The target was a DUF3558 domain-containing protein from Amycolatopsis.

Target sequence: MRHGRVVVLSAVLLAGLAGCADRPNDLETYYDSPGHSATPPSAPPSASATAPDPAVTATRNAQRAIAGEVAAAVLTKDDLASEGVRATSQRPENGDCFHAVPAGDPRGSSWTYPSGSSFVQQVTGYLDQTAVDVLNRVQCDGQKLTVPLPPGAEAVRGWCAGGTCTVLLAAGHVLSGLQVTATSAGRATDAIKSLTPLAARKLPAQP

Starting minibinder sequence: SFPDLLIRLLKQVLQQVQQQHQQQVQQLQRRANSKKASRRERRRIRRVIRQVNRDYRQYVRRIFQYIRMYKKMKQ

This is the structural model for those sequences.
Amino acid sequence: MRHGRVVVLSAVLLAGLAGCADRPNDLETYYDSPGHSATPPSAPPSASATAPDPAVTATRNAQRAIAGEVAAAVLTKDDLASEGVRATSQRPENGDCFHAVPAGDPRGSSWTYPSGSSFVQQVTGYLDQTAVDVLNRVQCDGQKLTVPLPPGAEAVRGWCAGGTCTVLLAAGHVLSGLQVTATSAGRATDAIKSLTPLAARKLPAQP
Amino acid sequence: SFPDLLIRLLKQVLQQVQQQHQQQVQQLQRRANSKKASRRERRRIRRVIRQVNRDYRQYVRRIFQYIRMYKKMKQ
Repeated sequence: MRHGRVVVLSAVLLAGLAGCADRPNDLETYYDSPGHSATPPSAPPSASATAPDPAVTATRNAQRAIAGEVAAAVLTKDDLASEGVRATSQRPENGDCFHAVPAGDPRGSSWTYPSGSSFVQQVTGYLDQTAVDVLNRVQCDGQKLTVPLPPGAEAVRGWCAGGTCTVLLAAGHVLSGLQVTATSAGRATDAIKSLTPLAARKLPAQP
Repeated sequence: SFPDLLIRLLKQVLQQVQQQHQQQVQQLQRRANSKKASRRERRRIRRVIRQVNRDYRQYVRRIFQYIRMYKKMKQ
């Protein structure tokens, strides 16, 4: 999963058969694809004359790897078993801090506590900048919340405004945000501090 | 940084292409060395091997050109 190196492409889809004036033999076509998924890659690693430019292949592989890391960072029911929450399809409006996060193609999850408090996770990936750089530029209104840096994250910042508290966690190219809305700032703070280590464990591994 | 990420991924592409090239050439060489292969088939396979090797060297050269370029961008 986080080992989502772009393995793979055993695409010896070489049609460069100069051996005869005839068409390439079908053998080379069929030998070349054992390592790929059912979806044909648009960027095979093969060195044929028609292969995509290696820089295009590397960029596409980066996009896939980051998308995989984003998906893997989304909290699941199993991750949240200790919290007693239920998944909800209702997505509350993003708070002030989530609006300040640069847009991407985020993935998320929404949850409700038995008390009626709720939280939303939003995970975003960035190709051409690190998540720490993005995090350092986020400007949120509200009172700064000190959150200890959890294992698995490279950086953390938090804020509270009223009964809504937000934390952003950065690792590699992935930014994981949690927004808790509760009846009081104290309850929202406690929830953030409980959820933060759980979310951090889902971030991409750091060398 | 983004240049560091691209350099790492280009090295992964290089490793994958090297492995596939080695396997492809070995498979073609086995066919060319088979006693069942006709003289015409052996000649055809050797021509294919030469073309595969040329394409491989050109592709690898481009990978290293990109790696060098991104290293300069890092400053």

All structures and outcomes described here came from computed predictions of the interface, and no affinity was measured.

In step 1, the binder edit p.Arg62Gln decreased predicted affinity. Arg62, in the binder's second helix, had formed a salt bridge with target Asp53 and rested against target Pro54. The variant could not be placed reliably on the target. A shorter, neutral glutamine cannot supply the charge pairing, which probably accounted for the loss. The starting sequence remained the working design.

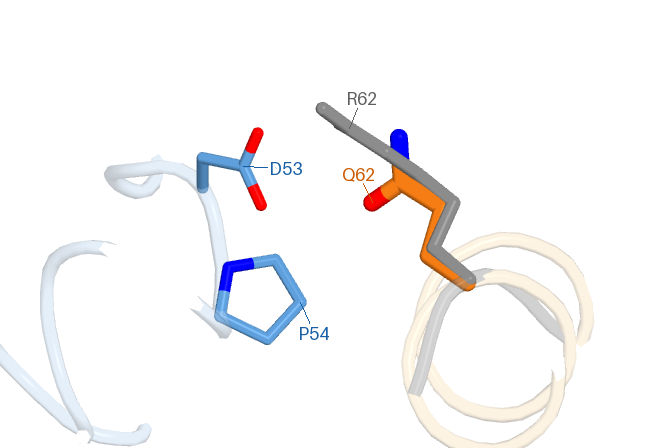
Binder edit p.Arg62Gln near target Asp53 and Pro54, with the old side chain in gray, the new one in orange and target residues in blue. Only one of the repeated predictions is pictured each time, with dashes for its possible hydrogen bonds; the text goes by what most predictions agree on, which may be fewer bonds.

Step 2 introduced p.Phe2Tyr at the start of the first helix, and predicted binding was essentially unchanged. Tyrosine lay against target Leu127 and Asp128 as phenylalanine had, so its hydroxyl appeared to add little. The binder shifted, and its Leu5, Asp55 and Tyr56 lost contact with target Ala62, Ala49 and Ala47, respectively, at no evident net cost. The edit was not kept.

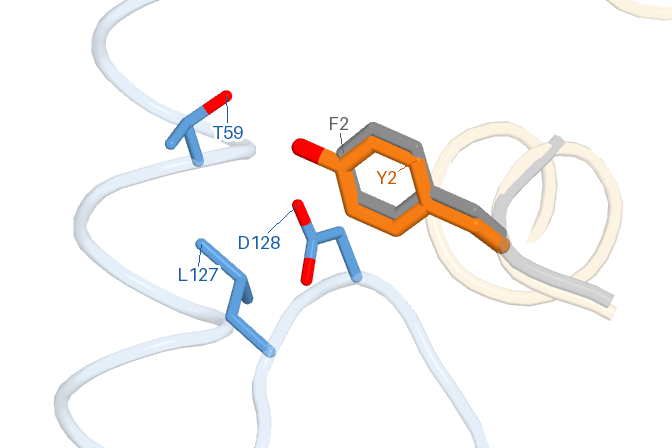
Binder edit p.Phe2Tyr with target Thr59, Leu127 and Asp128.

With p.Arg44Gln in step 3, predicted binding was stronger. Arg44, in the second helix, had made no persistent contact with the target, and glutamine only grazed target Leu27 in a model with a different binding arrangement. The edit removed a positive charge from an arginine-rich stretch of the binder, but the contacts did not explain the gain. This variant became the working design.

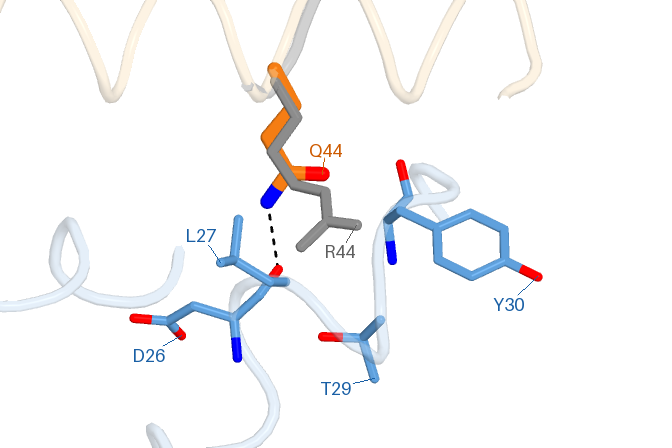
Binder edit p.Arg44Gln with target Asp26, Leu27, Thr29 and Tyr30.

Step 4 tested p.Leu10Phe, and predicted affinity decreased sharply. Leu10, in the first helix, had fitted against target Pro54 and Ala58, whereas the phenylalanine variant gave no dependable model of the complex. The larger, rigid ring may have been difficult to accommodate against the target helix. Leucine was retained.

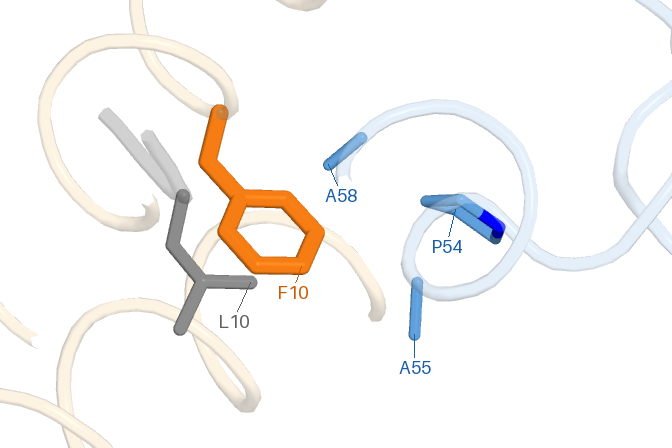
Binder edit p.Leu10Phe with target Pro54, Ala55 and Ala58.

In step 5, p.Tyr66Phe made predicted binding much weaker. Tyr66, in the second helix, had hydrogen-bonded to target Asp53 while lying against that residue, Pro54 and Ala55. Phenylalanine preserves the ring but lacks the hydroxyl, which suggested that the hydrogen bond was important, although the variant's placement was too uncertain to reveal its contacts. The working design kept tyrosine.

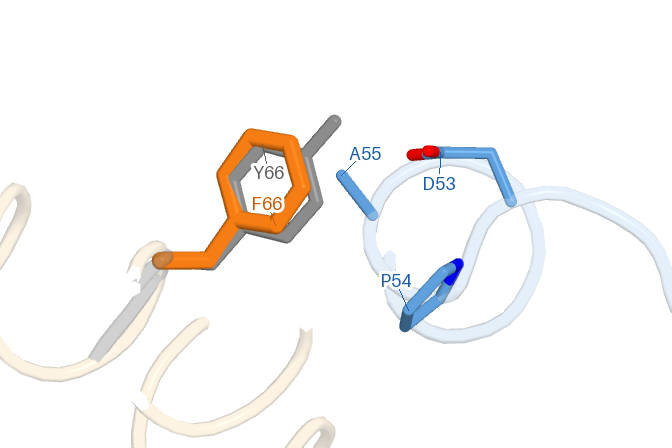
Binder edit p.Tyr66Phe with target Asp53, Pro54 and Ala55.

After p.Val52Tyr in step 6, predicted affinity decreased. Val52, in the second helix, had touched target Ser46; tyrosine instead met target Leu13 as the binder moved. Binder Gln24 lost a hydrogen bond to the backbone of target Ala47, and binder Asp55 lost its packing against target Ser46 and Ala49. The bulky ring may have displaced this small-residue stretch of the target, and the edit was set aside.

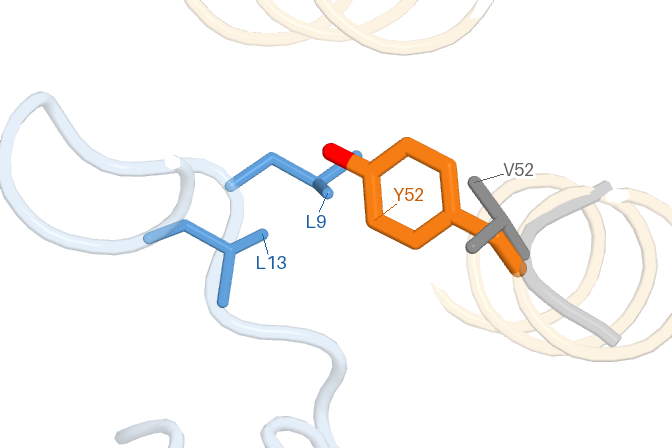
Binder edit p.Val52Tyr with target Leu9 and Leu13.

Step 7 tested p.Leu9Phe, and predicted affinity increased greatly. Leu9, in the binder's first helix, had contacted target Ala58, Asn61 and Ala62. With some repositioning of the binder, phenylalanine preserved these contacts and also reached Ala65, a turn farther along the target helix. Alanines leave a shallow, nonpolar surface, which the broad ring probably covered more fully. The edit joined p.Arg44Gln in the working design.

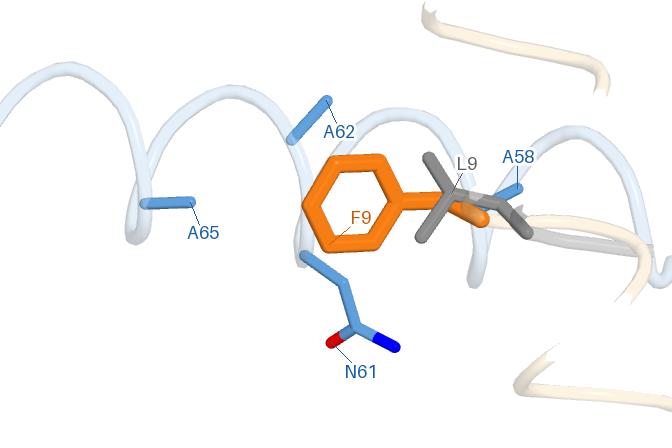
Binder edit p.Leu9Phe with target Ala58, Asn61, Ala62 and Ala65.

For p.Arg62Gly in step 8, predicted binding was weaker. The salt bridge from binder Arg62 to target Asp53 disappeared, glycine made no lasting contact, and the binder docked differently. Glycine can also destabilize a helix, but the missing positive charge was the simplest explanation shared with the earlier glutamine variant. Arginine stayed in place.

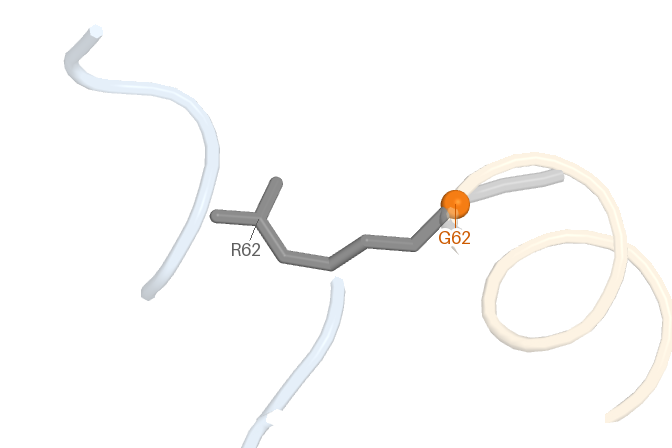
Binder edit p.Arg62Gly, with no target residue near enough to be drawn.

In step 9, p.Phe2Met left predicted affinity about the same. Methionine took over the ring's contacts with target Leu127 and Asp128. As the binder shifted, its Leu5 gained contact with target Ile66, while its Leu6 and Val13 parted from target Ala58. A flexible hydrophobic side chain thus seemed an adequate substitute for an aromatic one here, but the edit was not carried forward.

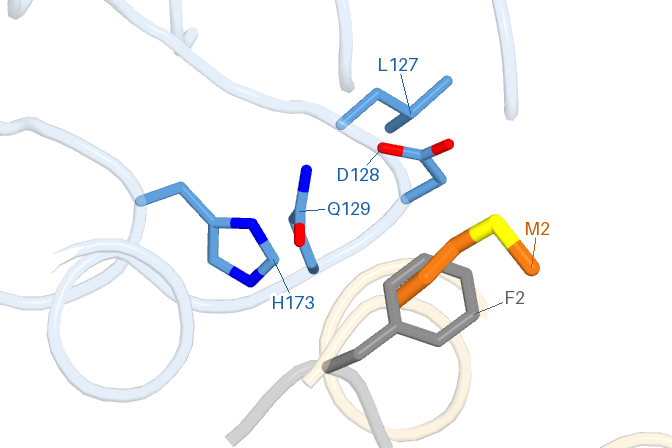
Binder edit p.Phe2Met with target Leu127, Asp128, Gln129 and His173.

Step 10 introduced p.Tyr59Gly, which produced a large decrease in predicted affinity. Tyr59, in the second helix, had nestled against target Ser48, Ala51 and Pro54 and hydrogen-bonded to the backbone of target Pro52. Glycine maintained none of these interactions. The binder also moved, separating its Val52 from target Ser46 and its Asp55 from target Ala49. Tyrosine appeared to anchor this region and was retained.

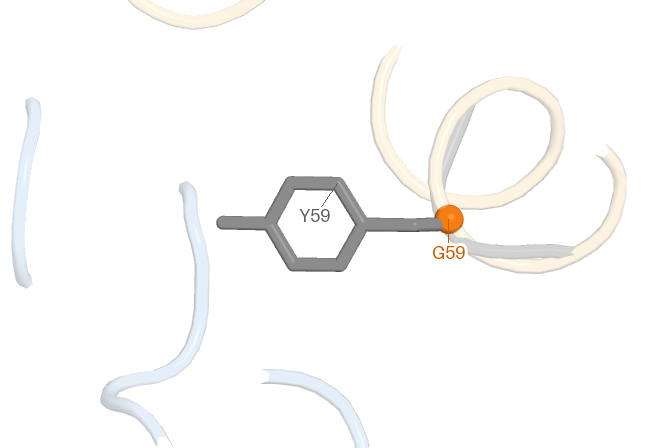
Binder edit p.Tyr59Gly, with no target residue close enough to be shown.

Step 11 applied p.Leu10Phe to the working design that now contained Phe9, and predicted binding was far weaker. The ring kept leucine's contacts with target Pro54 and Ala58 and added Ala55. However, the binder shifted: its Leu6 left target Thr59, its Val52 left target Ser46, and its Asp55 lost a hydrogen bond to that serine. As in step 4, extra bulk seemed to disturb the wider fit, and the edit was dropped.

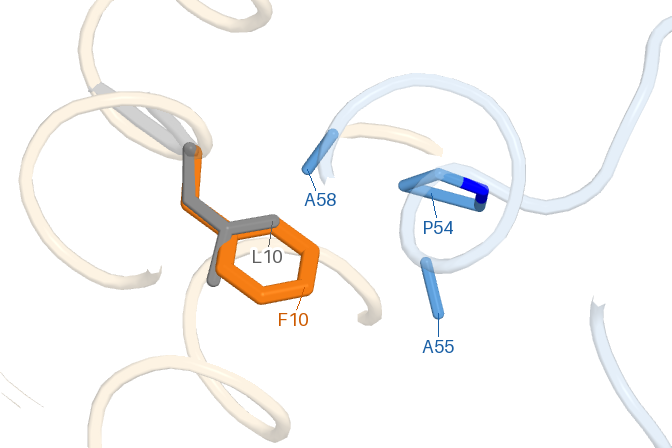
Binder edit p.Leu10Phe with target Pro54, Ala55 and Ala58, the earlier binder overlaid on the new arrangement.

With p.Tyr59Gln in step 12, predicted affinity decreased. The binder adopted a different placement, in which glutamine had no consistent target partner. Although it can donate hydrogen bonds, glutamine reproduced neither tyrosine's bond to the target Pro52 backbone nor its packing, suggesting that polarity alone was insufficient. The working design was left as it was.

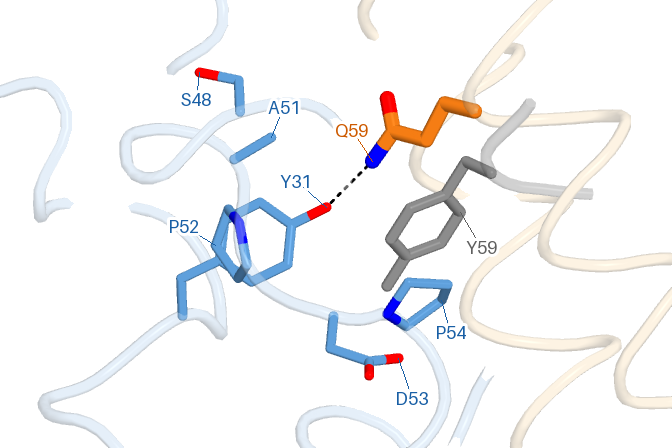
Binder edit p.Tyr59Gln with target Tyr31, Ser48, Ala51, Pro52, Asp53 and Pro54.

In step 13, p.Leu10Ala greatly weakened predicted binding. Where leucine had packed against target Pro54 and Ala58, alanine merely brushed Ala58, and binder Leu6 lost contact with that same residue as the complex adjusted. Together with the phenylalanine results, this implied a narrow preference for size and shape at binder position 10. Leucine was again kept.

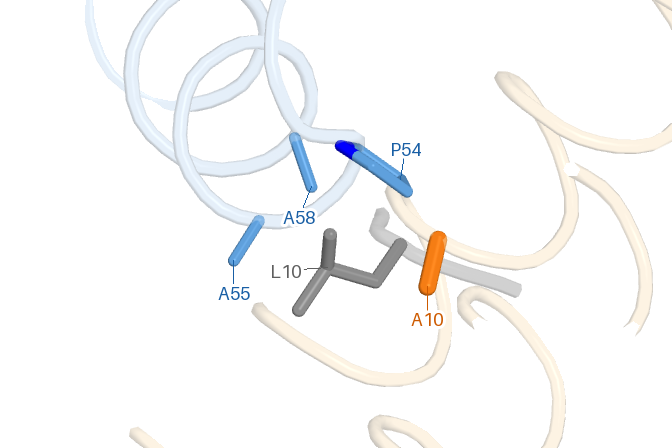
Binder edit p.Leu10Ala with target Pro54, Ala55 and Ala58.

Step 14 tested p.Tyr59Ile, and predicted affinity fell steeply. The binder sat differently, and of tyrosine's target partners isoleucine retained only Pro54. Its branched side chain is hydrophobic but has neither the reach of the ring nor a hydroxyl for the target Pro52 backbone. The glycine, glutamine and isoleucine results together suggested that this site favored aromatic packing combined with hydrogen bonding. The edit was not adopted.

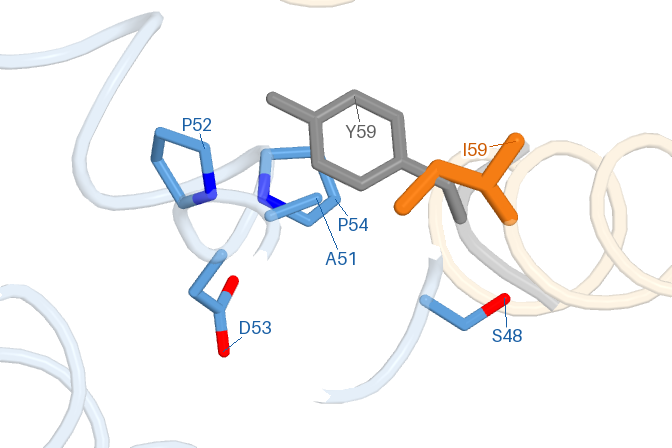
Binder edit p.Tyr59Ile with target Ser48, Ala51, Pro52, Asp53 and Pro54.

After p.Gln27Glu in step 15, predicted binding was much as before. Neither glutamine nor glutamate at this first-helix position engaged the target consistently, although the binder's placement shifted. The added negative charge apparently had no partner across the interface, and the working design kept Gln27.

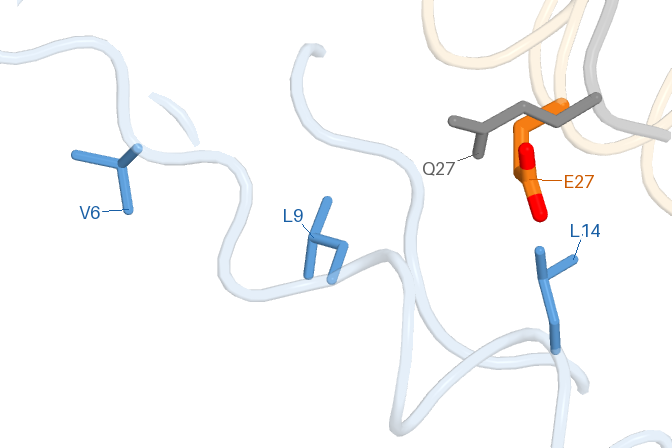
Binder edit p.Gln27Glu with target Val6, Leu9 and Leu14.

For p.Phe9Ala in step 16, predicted binding was weaker. Alanine still touched target Ala58 but no longer reached Asn61, Ala62 or Ala65, and in the shifted complex binder Leu6 came away from target Ala58 and Thr59. This supported the inference that binder position 9 benefited from broad coverage of the target helix. Phenylalanine was retained.

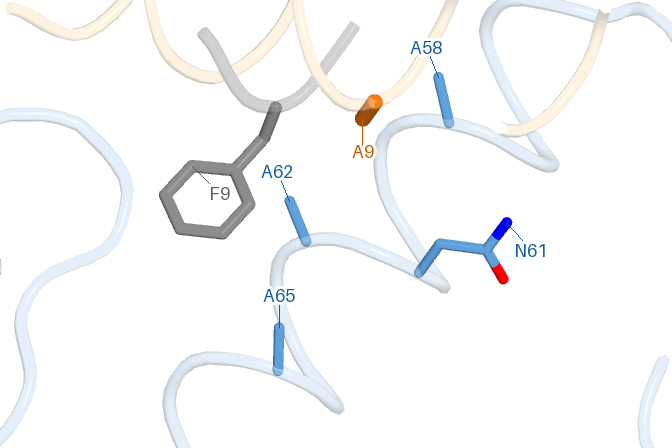
Binder edit p.Phe9Ala with target Ala58, Asn61, Ala62 and Ala65.

In step 17, p.Arg31Gln had no appreciable effect on predicted affinity. The binder moved somewhat, but this first-helix position had no stable target contact before or after the edit. The contrast with p.Arg44Gln suggested that removing a positive charge was not beneficial everywhere. Arg31 remained.

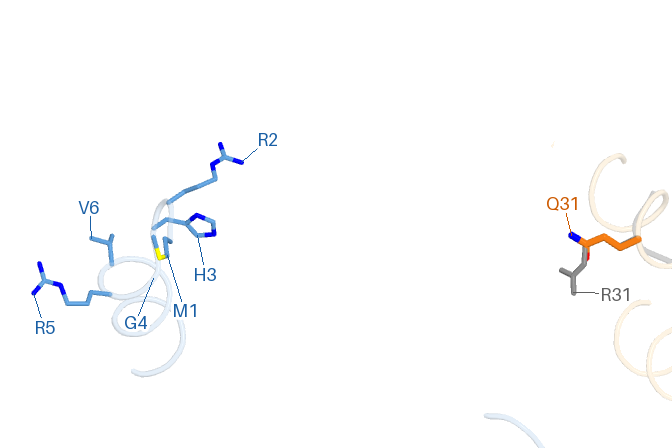
Binder edit p.Arg31Gln with target Met1 through Val6.

The best design overall carried p.Leu9Phe+p.Arg44Gln. Its predicted binding was much stronger than that of the starting sequence, and its interface was modelled with confidence.

Final minibinder sequence: SFPDLLIRFLKQVLQQVQQQHQQQVQQLQRRANSKKASRRERRQIRRVIRQVNRDYRQYVRRIFQYIRMYKKMKQ

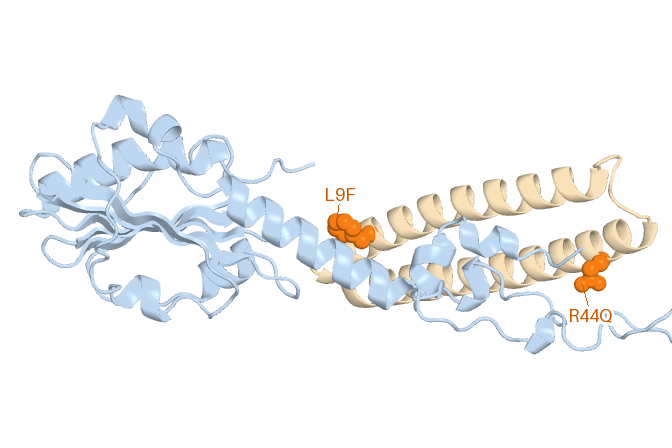
The whole final complex, with the target in pale blue, the binder in pale orange and the side chains changed by p.Leu9Phe+p.Arg44Gln as orange spheres.

Overall, the predictions favored a binder that covered the alanine-rich target segment from Ser46 to Ala65 with well-fitted nonpolar side chains and supplied polar partners for target Asp53. On the binder's first helix, this meant a broad aromatic ring at position 9 and a medium-sized leucine at position 10, alongside contacts from Leu5, Leu6 and Val13. Position 2 accepted phenylalanine, tyrosine or methionine against target Leu127 and Asp128.

On the second helix, the predictions favored Tyr59 for packing and hydrogen bonding to the target backbone, with the charge of Arg62 and the hydroxyl of Tyr66 directed at target Asp53. Compact valine was preferred to tyrosine at binder position 52, and glutamine to arginine at position 44, the latter for unclear reasons. Binder Asp55 and Ile63 made further contacts but were not varied. The changes to avoid, as modelled, were shrinking binder position 9 or 10, adding a bulky ring at 10 or 52, replacing Tyr59, and removing either polar interaction with target Asp53.